Tuning a nanobody against archaeal PurS

The target is PurS, a subunit of the purine biosynthesis enzyme phosphoribosylformylglycinamidine synthase, here from an archaeon. The binding site spans a helix, a strand and neighbouring loops.

Target sequence: MAGLPRFRIDVFITNKPAIRDPEGESILEDLVILNGFESVKSIRTGKVLAMEIEAENVEIAKSKVIEMCDSLRLYNPVVSSCSVRVAGG

Starting nanobody: QVQLQESGGGLVQAGGSLRLSCAASGRNFKVLLMGWYRQAPGKERELVATIGSSGNTDYADSVRGRFTIARDNAKNTVYLQMNSLNPEDTAVYYCNANGFNFEEDETADYWGQGTQVTVSS

Predicted starting complex, target first:
């Protein structure tokens, strides 16, 4: 029996727009602007959970990844947003 | 295409109780977190309570012990039991649902239109 296909799934976790991002603010003010890149008006930071998952197809892979992130609380949905991208396309 | 239907608000005297409910409906959408926020006149909207799909809850300090949030995952419906109400609880209460949109491959927040709760002294 052949093994299941493998998919690379990236999960991007960033703070919601209304939530302050002190790391991004610091990078902007204390490094980027201070060193002459004044056209940059905002910087937001986030995390990427880059994973490989075996599943029957890509739709199932995405559903499993979202279920995992939710059930294991890999991000806080009150303050953060989550988006999913199939990598290697 | 996600819709939230709130009910249960109204006028109640201090010390009384109200039960709010909110149902989320839509296609290609998985509800992850549901909750209630409130906004009094001239104030910023504040979080009141949240409940996750596994039943984990969180409450604002000002309502802890008086309000109870509950969820029916089969109906994508959230309830807020509000006991021992005082005039400071007067506000428009908004239902919130956060979930994953399979068409956009991202989470989004959805909001109800709000239901007025007025607590008379």
């Amino acid at each position: 029996m052949a093994g299941l296909p493998r998919f690379r799934i990236d999960v991007f976790i960033t703070n919601k727009p209304a939530i302050r991002d002190p790391e991004g603010e610091s990078i902007l003010e204390d490094l980027v602007i201070l060193n002459g890149f004044e056209s940059v008006k905002s910087i937001r930071t986030g995390k990427v959970l880059a994973m490989e998952i075996e599943a029957e197809n890509v739709e199932i892979a995405k559903s499993k990844v979202i279920e995992m992130c939710d059930s294991l609380r890999l991000y806080n949905p009150v303050v953060s947003s989550c988006s999913v991208r199939v990598a290697g396309g | 295409q996600v819709q939230l239907q709130e009910s249960g608000g109204g006028l109640v005297q201090a010390g009384g109780s109200l039960r709010l409910s909110c149902a989320a409906s839509g296609r290609n959408f998985k509800v992850l977190l549901m909750g209630w926020y409130r906004q009094a006149p001239g104030k910023e909207r504040e979080l009141v309570a949240t409940i996750g799909s596994s039943g984990n809850t969180d409450y604002a300090d000002s309502v802890r012990g008086r309000f109870t949030i509950a969820r029916d995952n089969a109906k994508n419906t959230v309830y807020l039991q509000m006991n021992s109400l005082n005039p400071e609880d007067t506000a428009v209460y908004y239902c919130n649902a956060n979930g994953f949109n399979f068409e956009e491959d991202e989470t989004a927040d959805y909001w109800g239109q709000g239901t007025q709760v007025t607590v008379s002294s």

Every structure and every verdict on binding here comes from computation, not measurement. Residues are numbered sequentially along each chain, not by an antibody scheme. Each variant makes swaps in the nanobody and is compared with the working design, the best one so far.

The first variant pairs p.Asp58Asn in CDR2 with p.Ala108Tyr in CDR3. Neither original residue touches the target steadily. Do these swaps weaken or strengthen the grip?

Prediction: They weaken it. The variant has no reliable pose, and the starting contacts do not explain why.

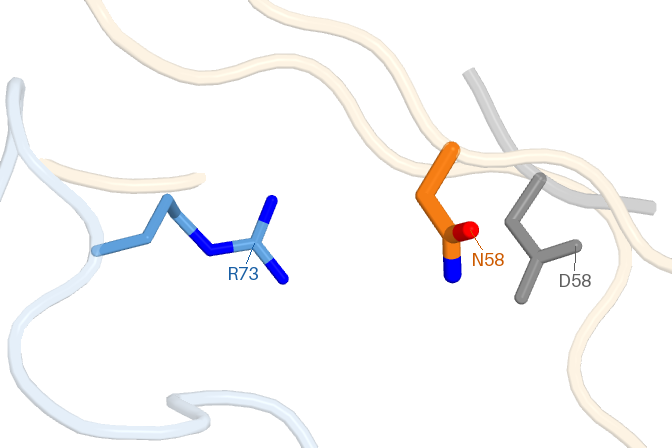
The p.Asp58Asn swap near target Arg73, with the old side chain gray, the new one orange and target residues blue. In every panel, a dashed line is a polar contact in that particular model; only those that persist from model to model count as bonds in the text.

Binder Leu32 in CDR1 rests against target Asp70, and binder Phe100 in CDR3 against target Ile66 and Val84. Is p.Leu32Tyr with p.Phe100Asp affinity-enhancing, affinity-reducing or neutral?

Prediction: Affinity-reducing. The binding position is uncertain. A charged aspartate probably suits that greasy patch poorly, though the tyrosine may share the blame.

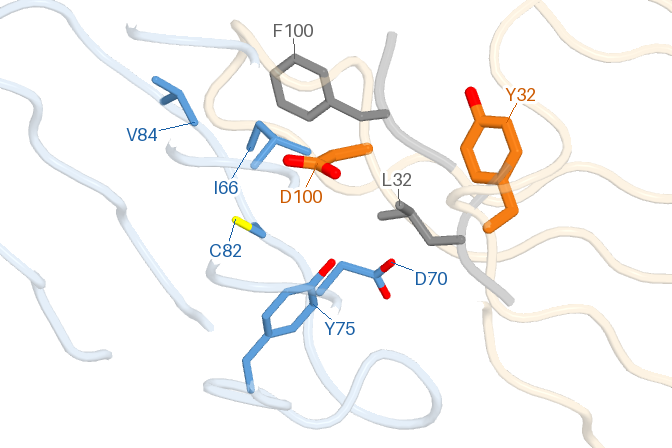
The p.Phe100Asp and p.Leu32Tyr swaps overlaid on the earlier pose, near target Ile66, Asp70 and Val84.

Binder Asp105 in CDR3 lies against target Lys62, forms a salt bridge with it, and pairs backbones with target Val84. Would p.Asp105Leu hurt binding?

Prediction: Yes, it should hurt. No convincing complex emerges. Leucine keeps the backbone groups but has no charge, so the missing salt bridge is the likely cause.

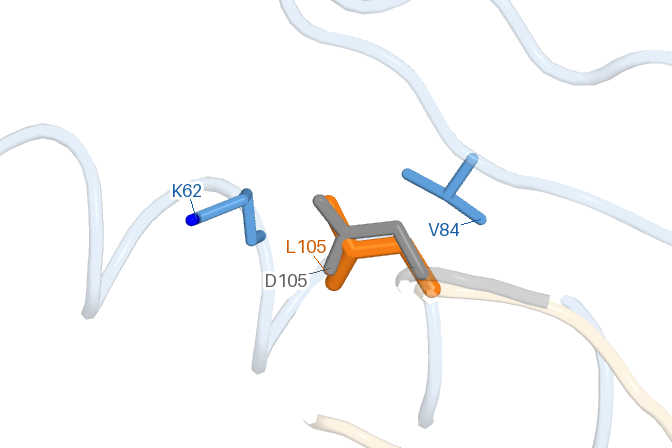
The p.Asp105Leu swap beside target Lys62 and Val84.

Binder Thr107 in CDR3 sits against target Cys82, hydrogen bonding to its backbone through both main chain and side chain. Does p.Thr107Val compromise binding?

Prediction: Yes, it compromises it. The pose is unresolved. Valine has nearly the same shape but no hydroxyl, which suggests that the side-chain hydrogen bond matters.

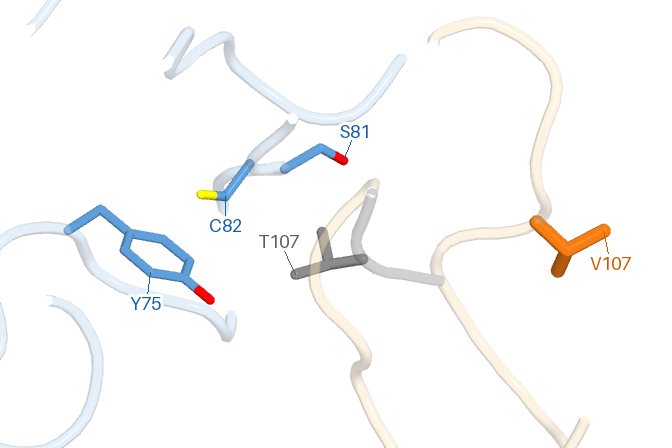
The p.Thr107Val swap overlaid on the earlier pose, near target Tyr75, Ser81 and Cys82.

Binder Ser53 in CDR2 hydrogen bonds to target Asp70, while binder Phe100 covers target Ile66 and Val84. Does p.Ser53Ala with p.Phe100Met do anything to binding?

Prediction: Yes, it weakens it. The variant cannot be placed with confidence. Losing the hydroxyl, trading a rigid ring for a flexible chain, or both could be responsible.

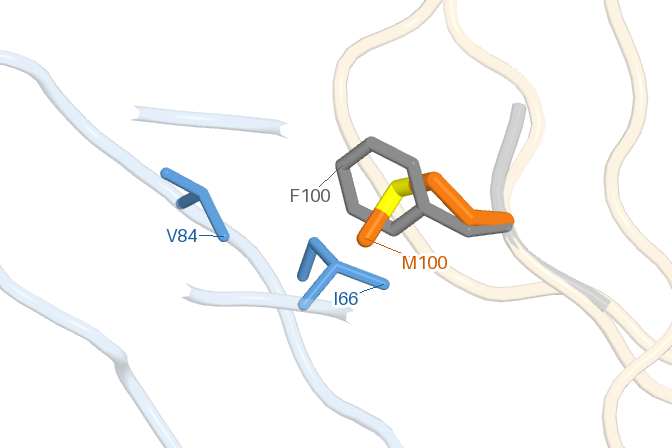
The p.Phe100Met swap overlaid on the earlier pose, near target Ile66 and Val84.

Next come p.Leu32Asn, p.Leu33Tyr, p.Phe100Leu and p.Phe102Tyr. In order, the originals meet target Asp70, Pro77, the Ile66 and Val84 patch and, faintly, Ser63. Is the result a stronger or weaker binder?

Prediction: Weaker. There is no dependable pose. Several packing surfaces change together, so no single swap can be blamed.

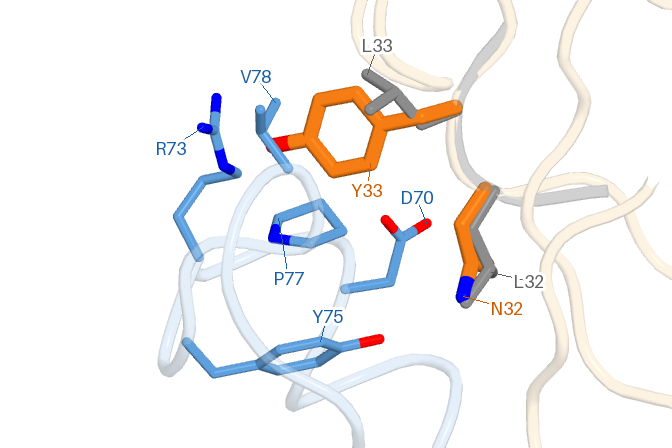
The p.Leu33Tyr and p.Leu32Asn swaps overlaid on the earlier pose, near target Asp70, Tyr75 and Pro77.

Another variant combines p.Leu33Asp, p.Asn98Ile, p.Asp105Tyr and p.Asp109Val. Binder Leu33 leans on target Pro77, and CDR3's Asn98 grazes target Lys16, Tyr75 and Pro77. The two aspartates form salt bridges with target Lys62 and Lys16, respectively. Does the grip weaken or strengthen?

Prediction: It weakens. The fit is uncertain, plausibly because both salt bridges become impossible while a charge replaces a nonpolar contact.

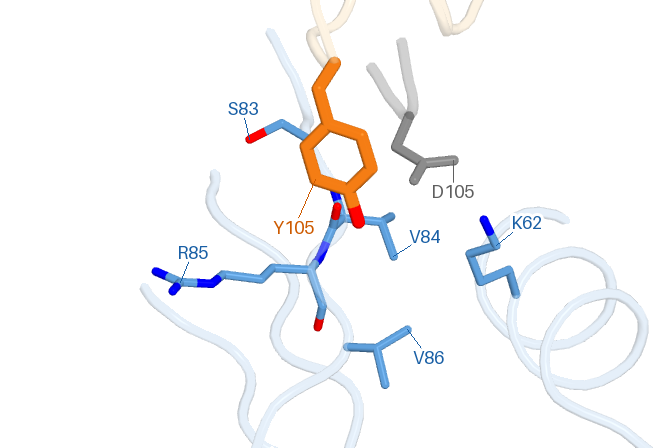
The p.Asp105Tyr swap overlaid on the earlier pose, near target Lys62 and Val84.

Binder Gly52 in CDR2 has no steady contact, while binder Asp109 in CDR3 pairs with target Lys16. How would you categorise the effect of p.Gly52Asn with p.Asp109Ser on affinity?

Prediction: Affinity-enhancing, and this becomes the working design. Binder Asn52 hydrogen bonds to the backbone of target Asp70. Binder Ser53 adds a backbone hydrogen bond to that aspartate and another bond to target Ser71, and binder Lys30 settles against target Glu67. Binder Ser109 makes no steady contact. The richer network on the helix probably outweighs the lost salt bridge, though neither swap is tested alone.

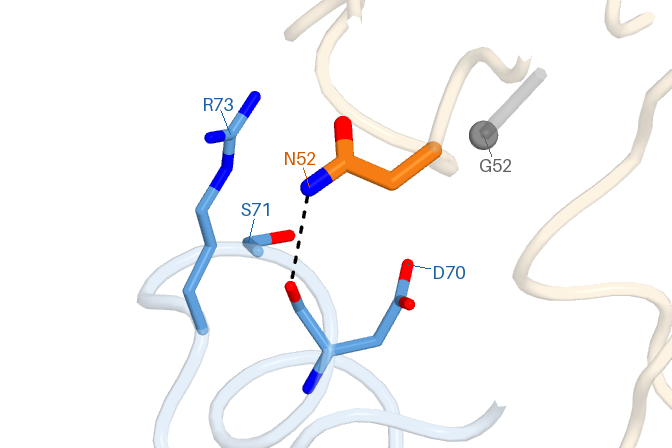
The p.Gly52Asn swap beside target Asp70, Ser71 and Arg73.

Now consider p.Leu32Phe, p.Ser53Asp, p.Asn56Arg and p.Phe102Trp. Binder Leu32 touches target Asp70, and binder Ser53 bonds to target Asp70 and Ser71. Binder Asn56 bonds to the backbone of target Ser71 and rests on target Arg73, while binder Phe102 lies on target Ser63. Would these swaps hurt binding?

Prediction: Yes, badly. No trustworthy pose remains. Aspartate facing aspartate and arginine facing arginine could both repel, and the larger rings may crowd the helix.

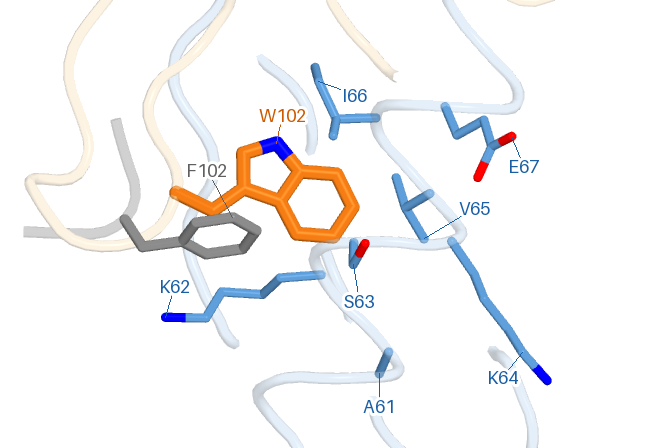
The p.Phe102Trp swap overlaid on the earlier pose, near target Lys62, Ser63 and Ile66.

Binder Leu33 in CDR1 presses on target Pro77. Does p.Leu33Asn compromise binding?

Prediction: Yes, severely. The complex is poorly defined. Asparagine is similar in size but polar, so the proline ring likely prefers a hydrocarbon partner.

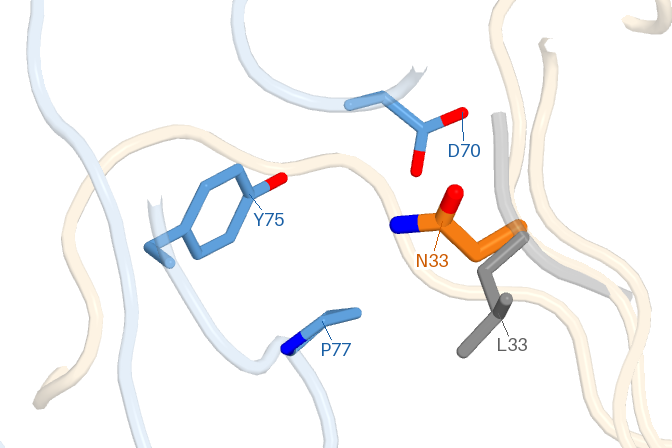
The p.Leu33Asn swap overlaid on the earlier pose, near target Asp70, Tyr75 and Pro77.

Binder Leu33 still meets target Pro77, and binder Asp105 still engages target Lys62 and Val84. Does p.Leu33Arg with p.Asp105Asn do anything to binding?

Prediction: Yes, it weakens it greatly. The placement is unreliable. Arginine brings charge to a nonpolar contact, and asparagine keeps aspartate's shape without its charge, so either could be costly.

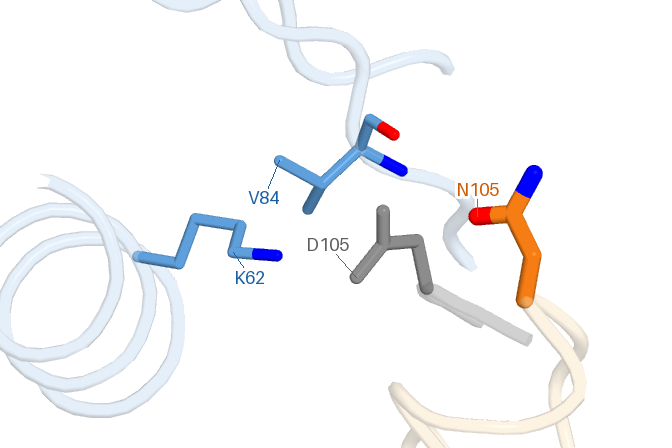
The p.Asp105Asn swap overlaid on the earlier pose, near target Lys62 and Val84.

Binder Asn98 in CDR3 now nestles against target Pro77. Would p.Asn98Phe give a stronger or weaker binder?

Prediction: Much weaker. No clear binding position emerges. Rings often stack well on proline, but this spot may need a compact, polar residue, which also fits the earlier variant carrying isoleucine here.

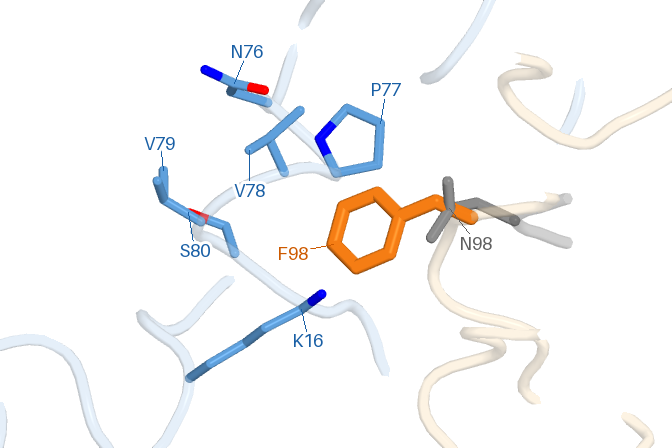
The p.Asn98Phe swap overlaid on the earlier pose, near target Lys16, Pro77 and Val78.

Binder Ser53 bonds to target Asp70 through backbone and side chain, and also to target Ser71. Does p.Ser53Thr weaken or strengthen the grip?

Prediction: It strengthens it, so threonine joins the working design. Binder Thr53 keeps all these bonds, while binder Asn56 loses its bond to the backbone of target Ser71. The contacts do not explain the gain, though the added methyl might steady the hydroxyl.

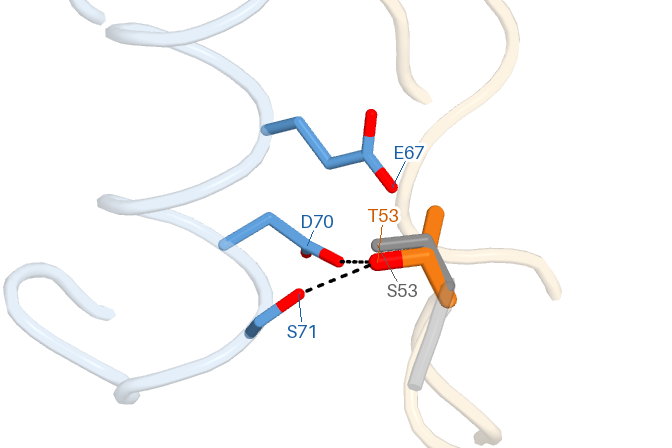
The p.Ser53Thr swap beside target Glu67, Asp70 and Ser71.

The next set is p.Lys30His, p.Leu32Phe, p.Asn52His and p.Thr53Tyr. Binder Lys30 forms a salt bridge with target Glu67. The other three meet target Asp70, with Thr53 also reaching target Ser71. Is this affinity-enhancing, affinity-reducing or neutral?

Prediction: Strongly affinity-reducing. The pose is in doubt. The rings may be too bulky for this close polar network, and histidine, usually uncharged, is a poor substitute in a salt bridge.

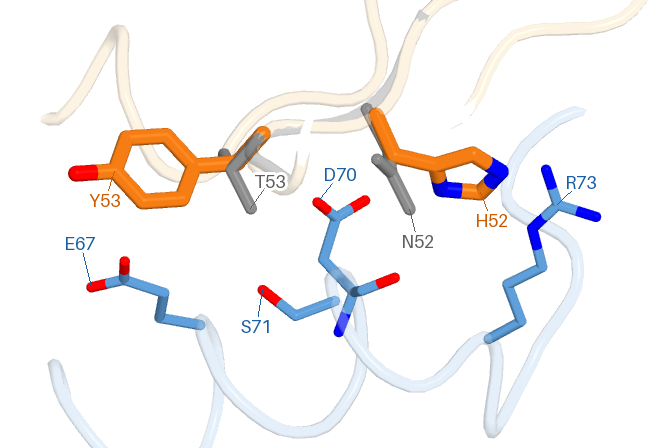
The p.Thr53Tyr and p.Asn52His swaps overlaid on the earlier pose, near target Glu67, Asp70 and Ser71.

Take p.Ser54Gly, p.Thr57Ala, p.Ala108His and p.Ser109Asp together. In CDR2, Ser54 touches and hydrogen bonds to target Ser71, and Thr57 skims target Arg73. In CDR3, Ala108 has no steady partner and Ser109 brushes target Lys16. Would these swaps hurt binding?

Prediction: No, they should help, and all four enter the working design. Binder Asp109 restores the salt bridge with target Lys16. Binder Gly54 and Ala57 only graze target Ser71 and Arg73, His108 has no steady contact, and Thr53 loses its bond to target Ser71. The salt bridge is a plausible source of the gain, but its effect is not isolated.

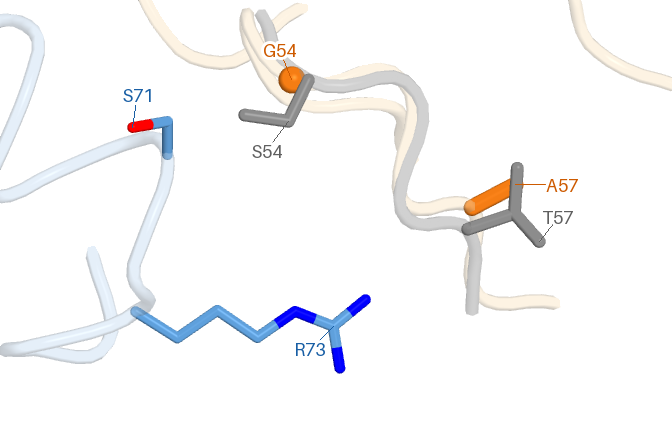
The p.Ser54Gly and p.Thr57Ala swaps beside target Ser71 and Arg73.

Another combination is p.Leu32Lys, p.Asn52Lys, p.Thr53Asn and p.Asp105Gln. Binder Leu32 now touches target Ile66 and Asp70, binder Asn52 and Thr53 bond to target Asp70, and binder Asp105 holds target Lys62 and Val84. Do these swaps compromise binding?

Prediction: Yes, heavily. No credible arrangement appears. Lysines near an aspartate sound attractive, but they may disrupt the packing and hydrogen bonds, and glutamine cannot form the salt bridge.

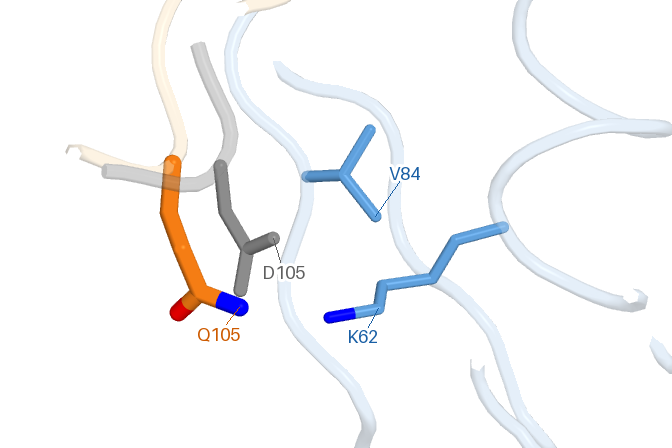
The p.Asp105Gln swap overlaid on the earlier pose, near target Lys62 and Val84.

Binder Leu33 remains on target Pro77, and CDR3's Asn101 has no steady contact. Does p.Leu33Asn with p.Asn101Ser do anything to binding?

Prediction: Yes, it weakens it sharply. The pose is again uncertain. Since p.Leu33Asn alone is also predicted to be very costly, it is the likelier cause.

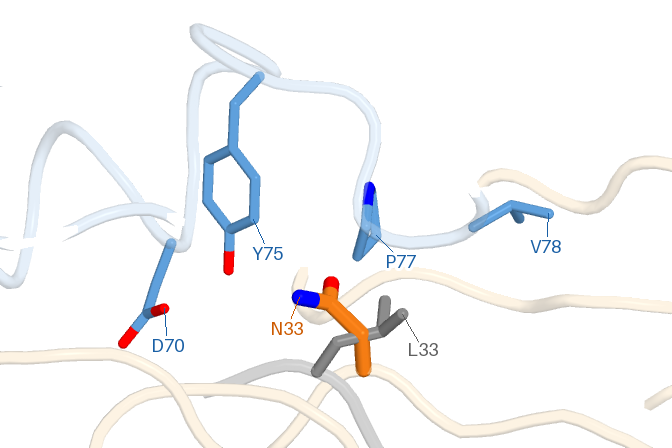
The p.Leu33Asn swap beside target Tyr75, Pro77 and Val78.

The best design overall carries p.Gly52Asn, p.Ser53Thr, p.Ser54Gly, p.Thr57Ala and p.Ala108His, with its original Asp109 restored. It is predicted to bind far better than the start, although confidence in the modelled interface is only moderate.

Final nanobody: QVQLQESGGGLVQAGGSLRLSCAASGRNFKVLLMGWYRQAPGKERELVATINTGGNADYADSVRGRFTIARDNAKNTVYLQMNSLNPEDTAVYYCNANGFNFEEDETHDYWGQGTQVTVSS

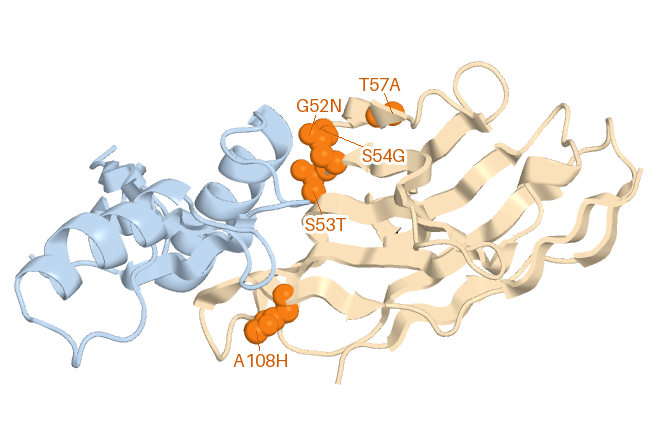
The final complex, with the target pale blue, the binder pale orange and side chains that differ from the start shown as orange spheres.

So what does PurS want? At target Asp70, the predictions favor compact hydrogen-bonding residues: asparagine at binder position 52 and threonine at 53. Along the target strand, they favor CDR3 backbone pairing with Cys82 and Val84, supported by the hydroxyl of binder Thr107. They also favor nonpolar cover from binder Leu33 on target Pro77, and from binder Leu32 and Phe100 around target Ile66, though the last two are only changed alongside other swaps.

Opposite charges complete the modelled interface. Binder Asp105 meets target Lys62, the pairing with the clearest support. Binder Lys30, Asp58 and Asp109 meet target Glu67, Arg73 and Lys16, respectively, although the last pair can be lost in a variant that still improves. The predictions argue against polar or charged residues at binder position 33, bulk at 98, and removing the charge at 105 or the hydroxyl at 107. Less directly, they also discourage large side chains at 52 and 53.